# Reading an antibody interface on an ABM domain protein

The target is an ABM domain-containing protein. Its site combines two helical stretches with adjoining loop residues and mixes charged and hydrophobic side chains.

Target sequence: MTDEHPQIVTIFRSRLRPDAEANGYSAMADRMEERARTMPGFREIKTYTAADGERVSIVVFDNRTDHDRWRADPEHRRAQQLGRTDFYSEYSVTVCEQVRHHGFRHVPEPVSAPAPVNDGPDTARDEA

Starting antibody Fv: VH: QVQLQQSRAELARPGASVKMSCKASGYTSANGMMQWVKQRPGQALEWIGYIFLRDGKIKNNQKFKDKATLTADKSSSTAYMQLSSLTSDDSAVYYCARYEGDEGYWGQGTTLTVSS VL: DIVLTQSPAILSVTPGDSVSLSCRASQSVSFFLHWYQQRSHESPRLLITYTDLLQSGIPSRFSGNGSGTDFTLNINSVETEDFGMYFCQQIYSNNKTFGGGTKLEIK

In silico complex, binder last:
């Protein structure tokens, strides 16, 4: 048994109602992201939109205690209530313990400036 | 308890630039949001913008988009604001405020005087 | 930009009175409204966030209520230390505007 405190990854899948934007969805989503970013243990949030319109938000907290604090946050709960009435046609929430994490980032080599394009002898003759 | 220490008062000439700092001390985390607010004498507060210490994400009042540049150093829990192309209208007290969860803290203010 | 109109501009009271300060928004800000106190020659002090969440260290005689466009800061039994300026701020929009303030002064 390990003494590790695994990070908590929340996957929020949703589809918006046709009137969600008119009901203030973008403003509410922005305000809740701003608030989440100030919470203890917050690590990251990223939102994706699929070609068919489904949205996925991935939120990471350092540990279960900090995740539970965010889940129970009164202002976050107020926003969730509005989500059910004003913003979402459907959603699901999956909360996972992170078992493993690995990343990769390509660091490209500096690229030399391209050589000037010569279109033939006429260009060469004009150099003087 | 979190405390915010702002840099000392500045005296500047029109057209110059100044850079102010706001350092958080006490028990703090990397997740702070640092906001900047302007107050001219006898006037209301005017929101300039914010920066998140963790990743440098900013938003600002469009009025200040070309006036104020916000930066941060999360390793020292310090936020910076540079004001450029100063005019007499920039003379004010500038406050920083840190928000972290439900807690909000304000610095003591930095007075900027722009005079010819 | 969302305009916040605070009223009254000046409120003169005797210690022990109970008062209500108004903040009206030009459009809905949902529950995204904060209240600040600024005593003479001091920095602003956060009193209430998100309409009604009282900040740590703020006396329970302060409370907030409202939603949408109409918000109220209540002070039950004003004390001498409460005199000064009170500002509301909406954080609903990207430009997080302040109201013009209400001066609470001794009668």
């Amino acid at each position: 048994m390990t003494d590790e405190h695994p990070q908590i990854v929340t996957i929020f899948r949703s589809r918006l109602r046709p009137d969600a934007e008119a009901n203030g969805y973008s403003a509410m989503a922005d305000r809740m992201e701003e608030r989440a970013r100030t919470m203890p243990g917050f690590r990251e949030i990223k939102t994706y939109t699929a070609a068919d319109g489904e949205r996925v938000s991935i939120v990471v907290f350092d540990n279960r205690t900090d995740h539970d604090r965010w889940r129970a946050d009164p202002e976050h709960r107020r926003a969730q209530q509005l989500g059910r009435t004003d913003f979402y046609s459907e959603y699901s929430v999956t909360v996972c313990e992170q078992v493993r994490h690995h990343g990769f980032r390509h660091v490209p080599e500096p690229v030399s400036a391209p050589a000037p394009v010569n279109d033939g002898p006429d260009t060469a003759r004009d150099e003087a | 308890q979190v405390q915010l220490q702002q840099s000392r008062a500045e005296l500047a000439r029109p057209g110059a630039s100044v850079k102010m700092s706001c350092k958080a001390s006490g028990y703090t985390s990397a997740n702070g949001m640092m906001q900047w607010v302007k107050q001219r004498p006898g006037q209301a507060l005017e929101w300039i913008g914010y920066i998140f210490l963790r990743d440098g994400k900013i938003k600002n009042n469009q009025k200040f988009k070309d006036k104020a540049t916000l930066t941060a150093d999360k390793s020292s829990s310090t936020a910076y604001m540079q004001l450029s192309s100063l005019t007499s209208d920039d003379s004010a007290v500038y406050y920083c405020a840190r928000y972290e969860g439900d807690e909000g803290y304000w610095g003591q203010g930095t007075t900027l005087t722009v005079s010819s | 930009d969302i305009v916040l109109t605070q009223s009254p501009a000046i409120l003169s009271v005797t210690p022990g009175d109970s008062v209500s300060l108004s903040c009206r928004a030009s459009q809905s800000v949902s529950f995204f409204l904060h209240w600040y106190q600024q005593r003479s020659h001091e920095s602003p002090r956060l009193l209430i966030t998100y309409t009604d969440l009282l900040q740590s260290g703020i006396p329970s005689r302060f409370s907030g209520n409202g939603s949408g466009t109409d918000f109220t800061l209540n002070i039950n039994s004003v004390e001498t230390e409460d005199f000064g300026m009170y500002f509301c701020q909406q954080i609903y929009s990207n430009n997080k505007t302040f109201g013009g303030g209400t001066k609470l002064e001794i009668k």

All structures and binding effects here are computed and still await experimental testing. Numbering is sequential along each chain. Each candidate is made from, and compared with, the template, meaning the best design so far. Its replacements carry forward only if it becomes the new template.

## The binding loops along the target's Arg31–Thr38 helix

What happens with heavy-chain Asp102 to Glu, light-chain Ile91 to Val and light-chain Tyr92 to Phe?

Prediction: Binding is essentially unchanged. In CDR-H3, Glu102 loses the salt bridge to target Arg35. In CDR-L3, Val91 loses a backbone hydrogen bond to target Arg31, while Phe92 keeps tyrosine's contacts with target Ala27 and Arg31. The lost bonds and the hydroxyl seem dispensable here.

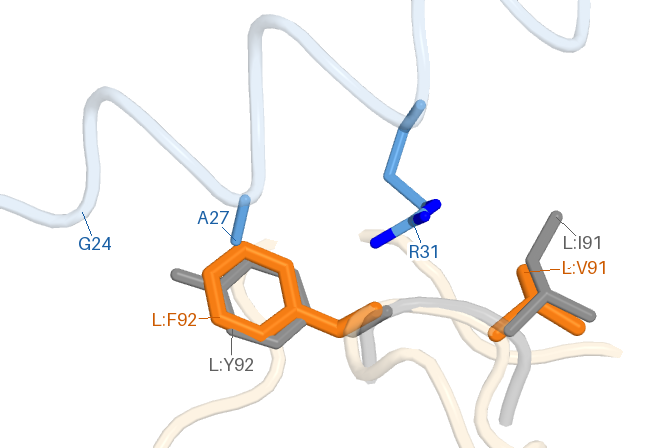
Light-chain Tyr92 to Phe and Ile91 to Val near target Gly24, Ala27 and Arg31, with old side chains gray, new ones orange and target residues blue. The close-ups each come from a single predicted structure, whose polar contacts are dashed; a bond that most other predictions lack is treated as absent in the text.

What if heavy-chain Tyr50 and Gly101 both change to Asn?

Prediction: The pair is expected to hurt. Tyr50 in CDR-H2 lies against target Glu34 and hydrogen-bonds to it, and the shorter asparagine does neither. Asn101 in CDR-H3 keeps a backbone bond to target Thr38 and reaches Pro40, which apparently does not compensate.

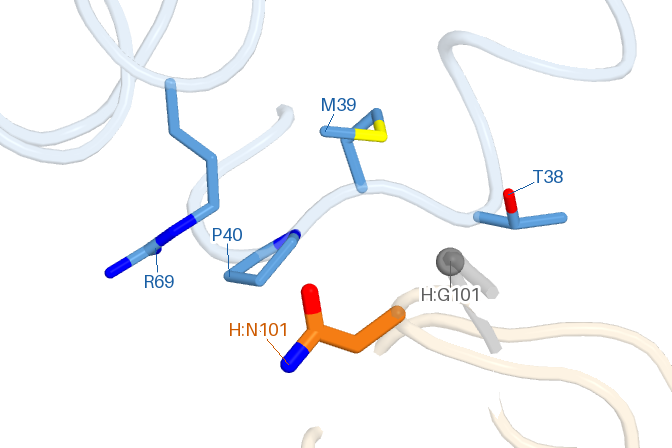
Heavy-chain Gly101 to Asn beside target Thr38, Met39 and Pro40.

How do heavy-chain Asn31 to His, heavy-chain Lys57 to His and light-chain Ser93 to Gln fare?

Prediction: Together they destabilize the complex. Asn31 in CDR-H1 touches target Thr38 and hydrogen-bonds to the backbone of Met39 and Phe42, whereas histidine only rests against Pro40. His57 loses the salt bridge to target Glu33, and position 93 stays peripheral. A small amide may suit that exposed backbone better than a ring.

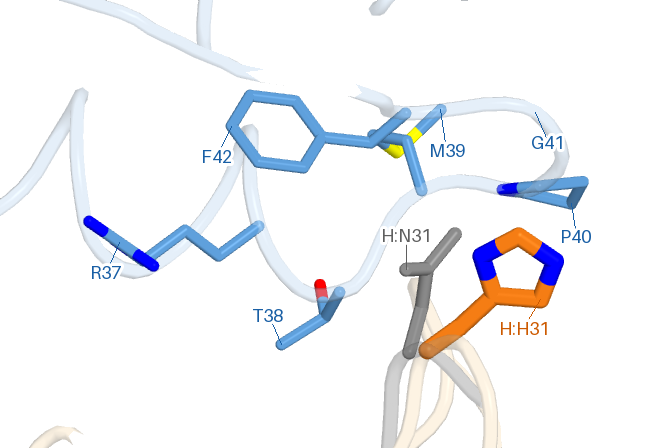
Heavy-chain Asn31 to His beside target Thr38, Met39, Pro40 and Phe42.

What follows from heavy-chain Phe52 to Leu and Asp102 to Ser?

Prediction: Affinity decreases. Phe52 in CDR-H2 covers target Glu34 and Arg37, but leucine keeps only Arg37. Serine gives up the salt bridge to target Arg35. Since the Glu102 candidate loses that bridge without apparent cost, the missing ring is the likelier cause, though it is not tested alone.

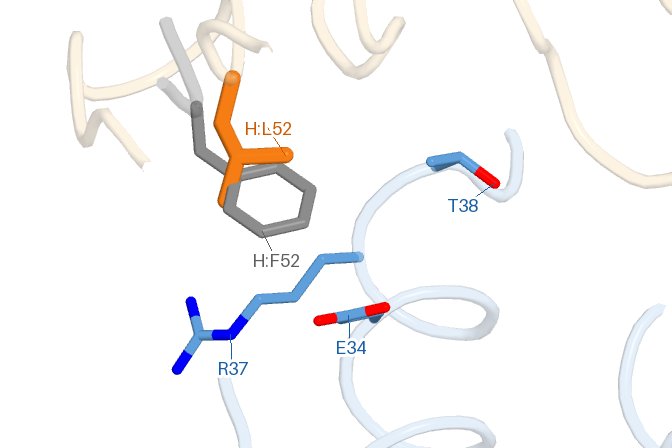
Heavy-chain Phe52 to Leu near target Glu34, Arg37 and Thr38.

What about heavy-chain Tyr50 to His, with light-chain Phe32 to Tyr and Tyr92 to Arg?

Prediction: The effect is negative. His50 hardly reaches target Glu34. In CDR-L1, Tyr32 keeps target Arg31 but leaves Met28 and Met32, perhaps because a hydroxyl suits the methionines poorly. Arg92 preserves the earlier contacts.

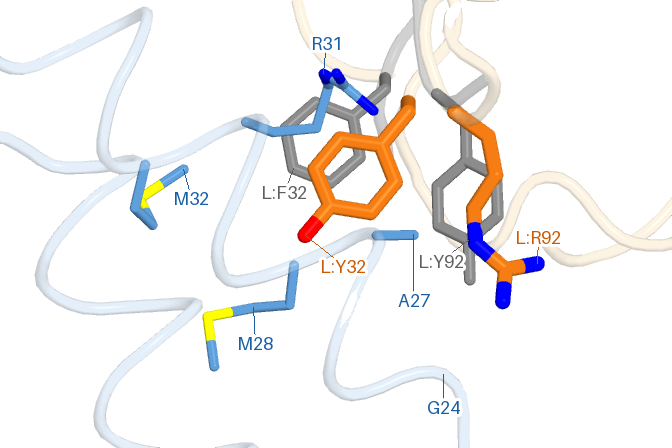
Light-chain Tyr92 to Arg and Phe32 to Tyr near target Ala27, Met28, Arg31 and Met32.

What comes of heavy-chain Asn31 to Arg, Lys59 to Pro and Gly101 to Arg?

Prediction: Binding is severely impaired, and no reliable bound arrangement emerges, so new contacts cannot be read. Long cations replace small residues beside target Thr38, on an arginine-rich helix, while proline constrains the CDR-H2 backbone. Any of these could contribute.

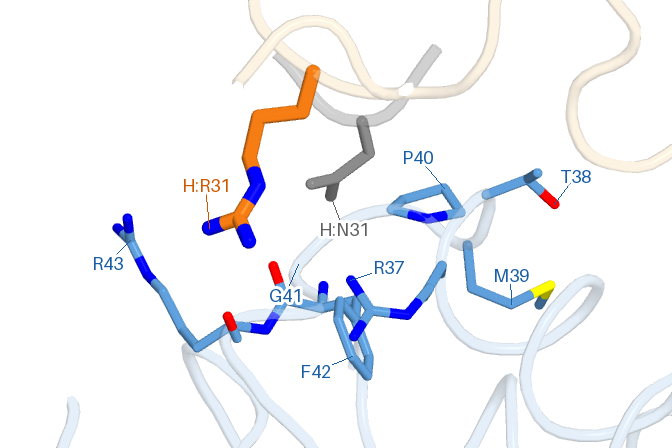
Heavy-chain Asn31 to Arg, overlaid on the template's pose, near target Arg37, Thr38 and Phe42.

## CDR-L1 and the surface around target Met28

What does light-chain Phe32 to Leu do on its own?

Prediction: It stabilizes the complex, and this candidate becomes the template. Leucine keeps target Met28 and Arg31 and trades Met32 for Glu75. Nearby, light-chain Phe31 reaches target Leu82 and light-chain Tyr50 hydrogen-bonds to Glu75, although heavy-chain Phe52 leaves target Glu34 and heavy-chain Lys57 loses its salt bridge. The smaller hydrophobic side chain may let the light chain settle against both helices.

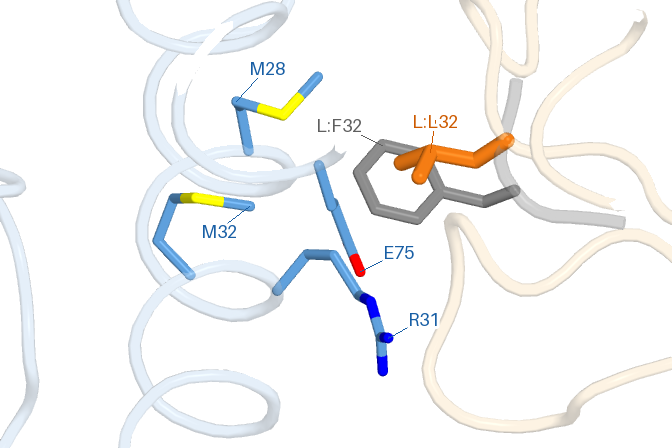
Light-chain Phe32 to Leu among target Met28, Arg31, Met32 and Glu75.

How does the complex respond to heavy-chain Lys59 to Glu, with light-chain Phe31 to Arg and Tyr92 to Phe?

Prediction: Affinity falls. In this template Lys59 forms a salt bridge with target Glu34, which glutamate cannot. Light-chain Phe31 lies against target Met28, Glu75, Arg78 and Leu82, and its replacement instead puts a positive charge near Arg78. Phe92 keeps target Ala27 and adds Gly24, so the charge changes seem the likelier problem.

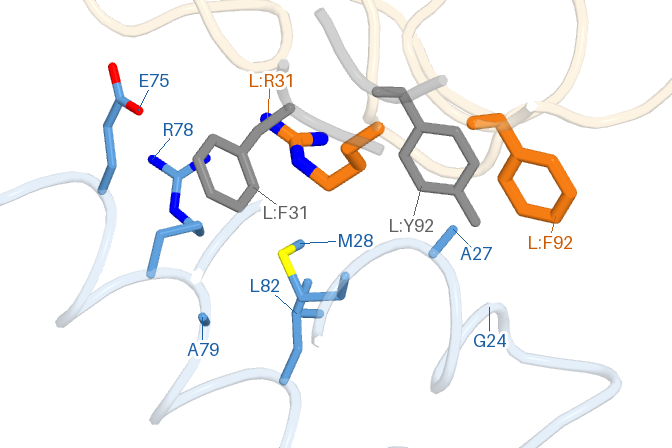
Light-chain Phe31 to Arg and Tyr92 to Phe near target Ala27, Met28, Arg78 and Leu82.

What results from heavy-chain Ser29 to Glu, heavy-chain Gly101 to Asp and light-chain Phe31 to His?

Prediction: The complex is strongly destabilized. The antibody moves on the site, and heavy-chain Asn31 loses its bonds to the target backbone. Glu29 in CDR-H1 gains target Pro40, but Asp101 loses glycine's backbone bond to target Arg35, and His31 retains only target Leu82. Position 101 may have little room for a side chain.

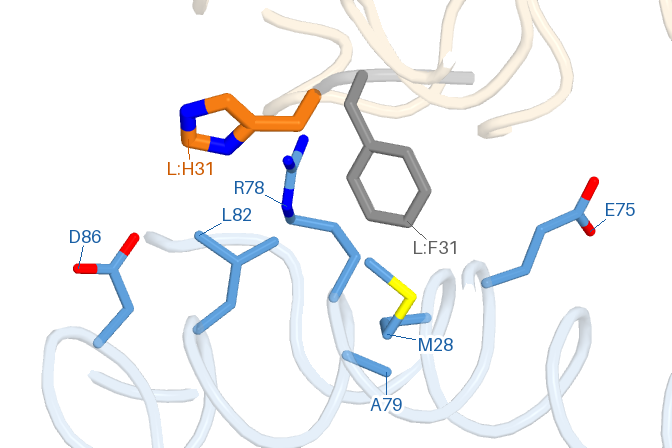
Light-chain Phe31 to His near target Met28, Glu75, Arg78 and Leu82.

## CDR-L2, the target's Pro74–Arg78 stretch and neighbouring loops

What if heavy-chain Ser29 to Glu comes with heavy-chain Phe52 to Lys and light-chain Leu53 to Ala?

Prediction: These replacements are expected to hurt. The antibody binds in another orientation, with Lys52 forming a salt bridge to target Asp30 instead of lying against Arg37. Ala53 in CDR-L2 loses target Pro74, and Glu29 only grazes the target. A new salt bridge need not make up for lost packing.

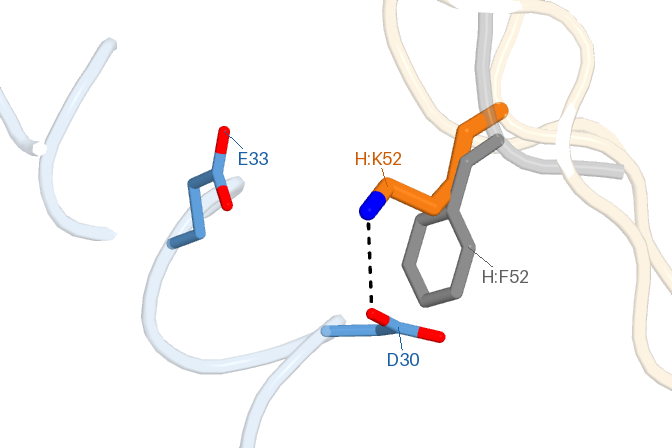
Heavy-chain Phe52 to Lys near target Asp30 and Glu33, with the old binder overlaid on the new pose.

What is the effect of heavy-chain Tyr99 to Arg and light-chain Leu53 to Ile?

Prediction: Affinity increases, and both replacements enter the template. Ile53 keeps target Pro74 and adds Arg78, plausibly a snugger fit for its branched shape. Tyr99 in CDR-H3 has no lasting contact, and arginine sits near the like-charged target Arg35, which does not explain a gain. Neither replacement can be credited alone.

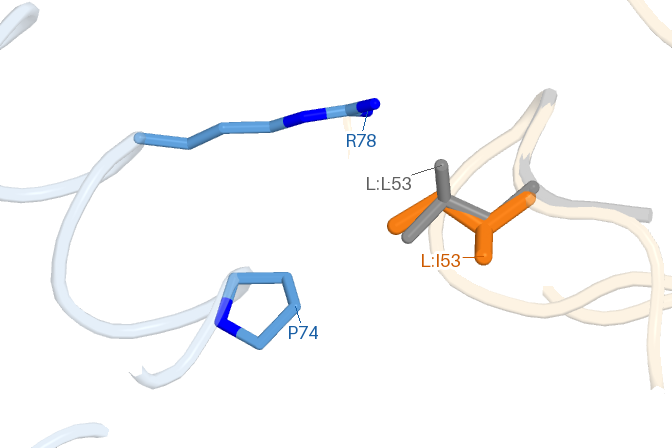
Light-chain Leu53 to Ile beside target Pro74 and Arg78.

How does heavy-chain Asp55 to Tyr work with light-chain Thr51 to Tyr and Tyr92 to His?

Prediction: The effect is strongly negative. Tyr55 in CDR-H2 exchanges a salt bridge with target Arg37 for a hydrogen bond and packing. Tyr51 gains target Arg78, and His92 moves from target Ala27 to Ala22, Asn23 and Gly24. The added bulk may be what displaces the antibody, which loses heavy-chain bonds to the backbone of target Met39 and Phe42.

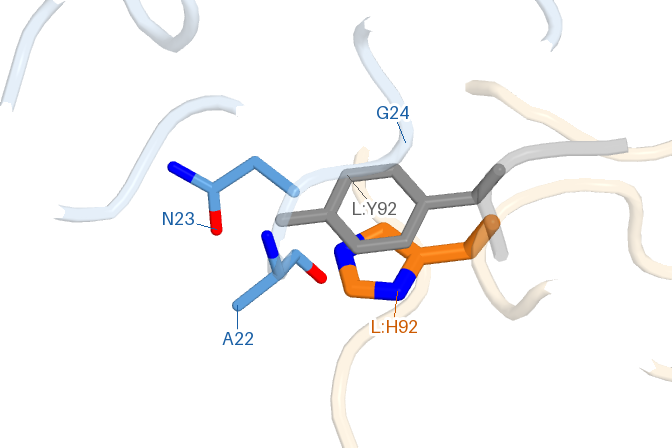
Light-chain Tyr92 to His near target Ala22, Asn23 and Gly24, with the old binder overlaid on the new pose.

What about light-chain Tyr50 to Arg, Asp52 to Ser and Tyr92 to His?

Prediction: Binding is greatly impaired. Light-chain Tyr50 lies against target Glu75, hydrogen-bonds to it and makes a backbone bond to Arg78. Arginine forms a salt bridge with Glu75 but approaches the positive target Arg35. Ser52 loses the salt bridge to target Arg78, and His92 loses Ala27.

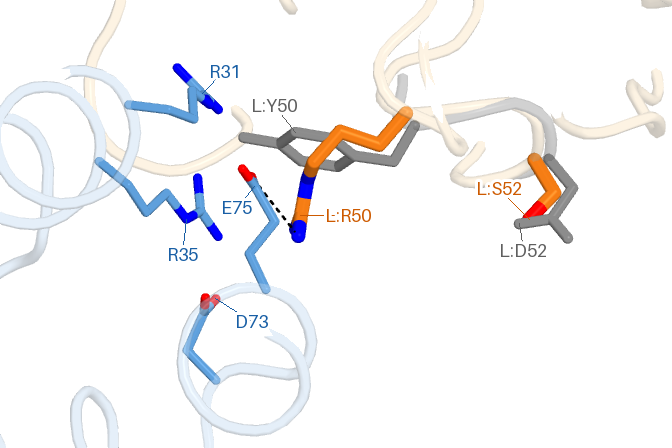
Light-chain Tyr50 to Arg and Asp52 to Ser near target Arg35 and Glu75, with the old binder overlaid on the new pose.

And if light-chain Tyr50 to Arg is joined by light-chain Phe31 to Ile and heavy-chain Met33 to Asn?

Prediction: Affinity drops steeply. Arg50 again pairs with target Glu75 at the price of nearing Arg35. Ile31 holds none of phenylalanine's contacts, and Asn33, like methionine, only brushes target Thr38. Light-chain Asp52 is intact here, which casts suspicion on the shared Arg50 without isolating it.

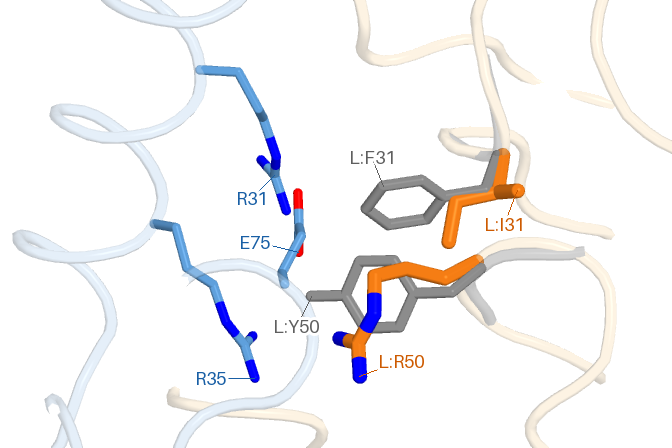
Light-chain Tyr50 to Arg and Phe31 to Ile near target Arg31, Arg35 and Glu75, with the old binder overlaid on the new pose.

## The target's Thr38–Phe42 segment and the edges of the site

What happens with heavy-chain Arg54 to Tyr and Gly101 to Glu?

Prediction: The pair is expected to hurt badly, and the complex cannot be modelled with confidence. In the template, Arg54 in CDR-H2 hydrogen-bonds to the backbone of target Phe42, and Gly101 bonds through its own backbone to target Arg35. Crowding at position 101 would fit the earlier candidates, but remains an inference.

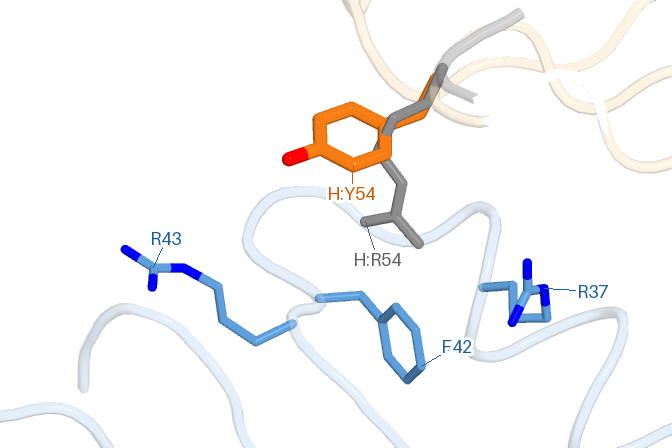
Heavy-chain Arg54 to Tyr, overlaid on the template's pose, near target Arg37, Phe42 and Arg43.

Does heavy-chain Met33 to Leu alone make a difference?

Prediction: Affinity stays about level, and the template is retained. Leucine in CDR-H1 sits against target Thr38, which methionine only skims. Either hydrophobic side chain seems acceptable, and the added contact brings no evident gain.

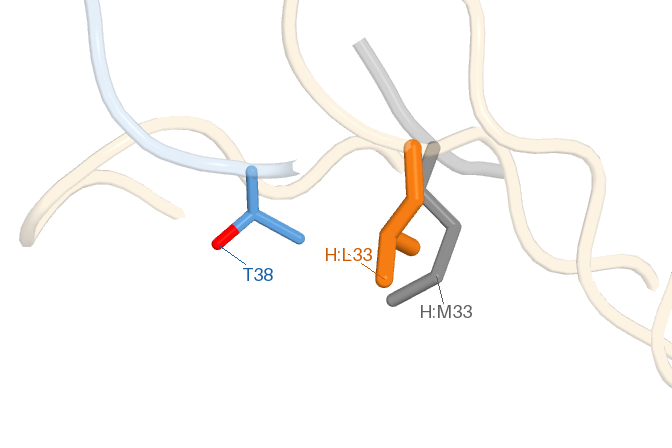
Heavy-chain Met33 to Leu beside target Thr38.

What comes of heavy-chain Arg54 to Lys, with light-chain Ser30 to Ile and Phe31 to Val?

Prediction: The combination improves binding and becomes the template. Lys54 loses the bond to target Phe42, and Val31 gives up most of phenylalanine's packing, while Ile30 gains target Gly24. Heavy-chain Arg99 now forms a salt bridge with target Glu75, and light-chain Thr49 hydrogen-bonds to that glutamate, although heavy-chain Lys59 and Asp102 lose their salt bridges. The gain may reflect a reseated interface more than any one side chain.

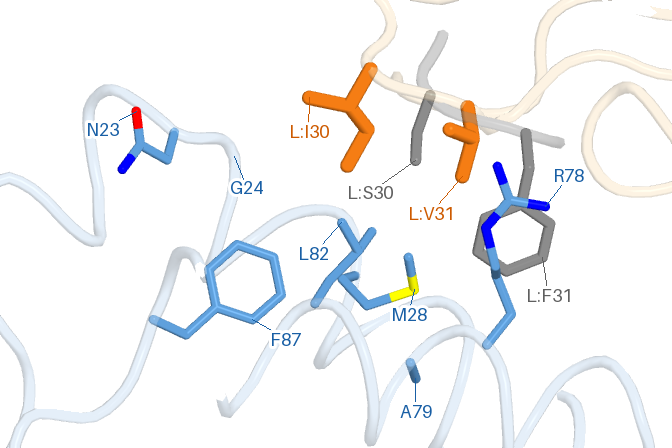
Light-chain Phe31 to Val and Ser30 to Ile near target Gly24, Met28, Arg78 and Leu82.

## The whole interface

The best design carries heavy-chain Lys54 and Arg99 and light-chain Ile30, Val31, Leu32 and Ile53. It is predicted to bind far better than the start, with a confidently modelled interface.

Its sequence: VH: QVQLQQSRAELARPGASVKMSCKASGYTSANGMMQWVKQRPGQALEWIGYIFLKDGKIKNNQKFKDKATLTADKSSSTAYMQLSSLTSDDSAVYYCARREGDEGYWGQGTTLTVSS VL: DIVLTQSPAILSVTPGDSVSLSCRASQSVIVLLHWYQQRSHESPRLLITYTDILQSGIPSRFSGNGSGTDFTLNINSVETEDFGMYFCQQIYSNNKTFGGGTKLEIK

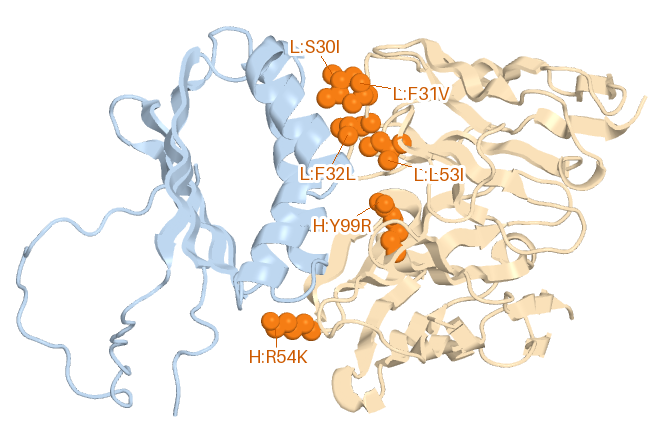
The final complex, with the target pale blue, the binder pale orange and side chains that differ from the start as orange spheres.

## What this target wants from a binder

On the heavy chain, the predictions favor Tyr50 against target Glu34, an aromatic Phe52 and an acidic Asp55 at target Arg37, and small residues, Asn31 and Gly101, near the end of that helix. Arg99 can pair with target Glu75.

On the light chain, they favor Leu32 against target Met28 and Arg31, the only replacement predicted to help by itself. Tyr50, Asp52 and Ile53 supply a ring, a negative charge and a branched hydrophobic group for target Pro74, Glu75 and Arg78. Ile30 and an aromatic residue at 92 cover target Gly24 and Ala27. Position 31 can do without its ring, at least as valine beside Ile30.

The predictions disfavor enlarging heavy-chain Gly101, shortening heavy-chain Tyr50, and placing arginine at light-chain 31 or 50 near the target's own arginines, though all of this evidence comes from combined replacements. Overall, they favor a well-seated fit across both helices over an extra contact gained at its expense.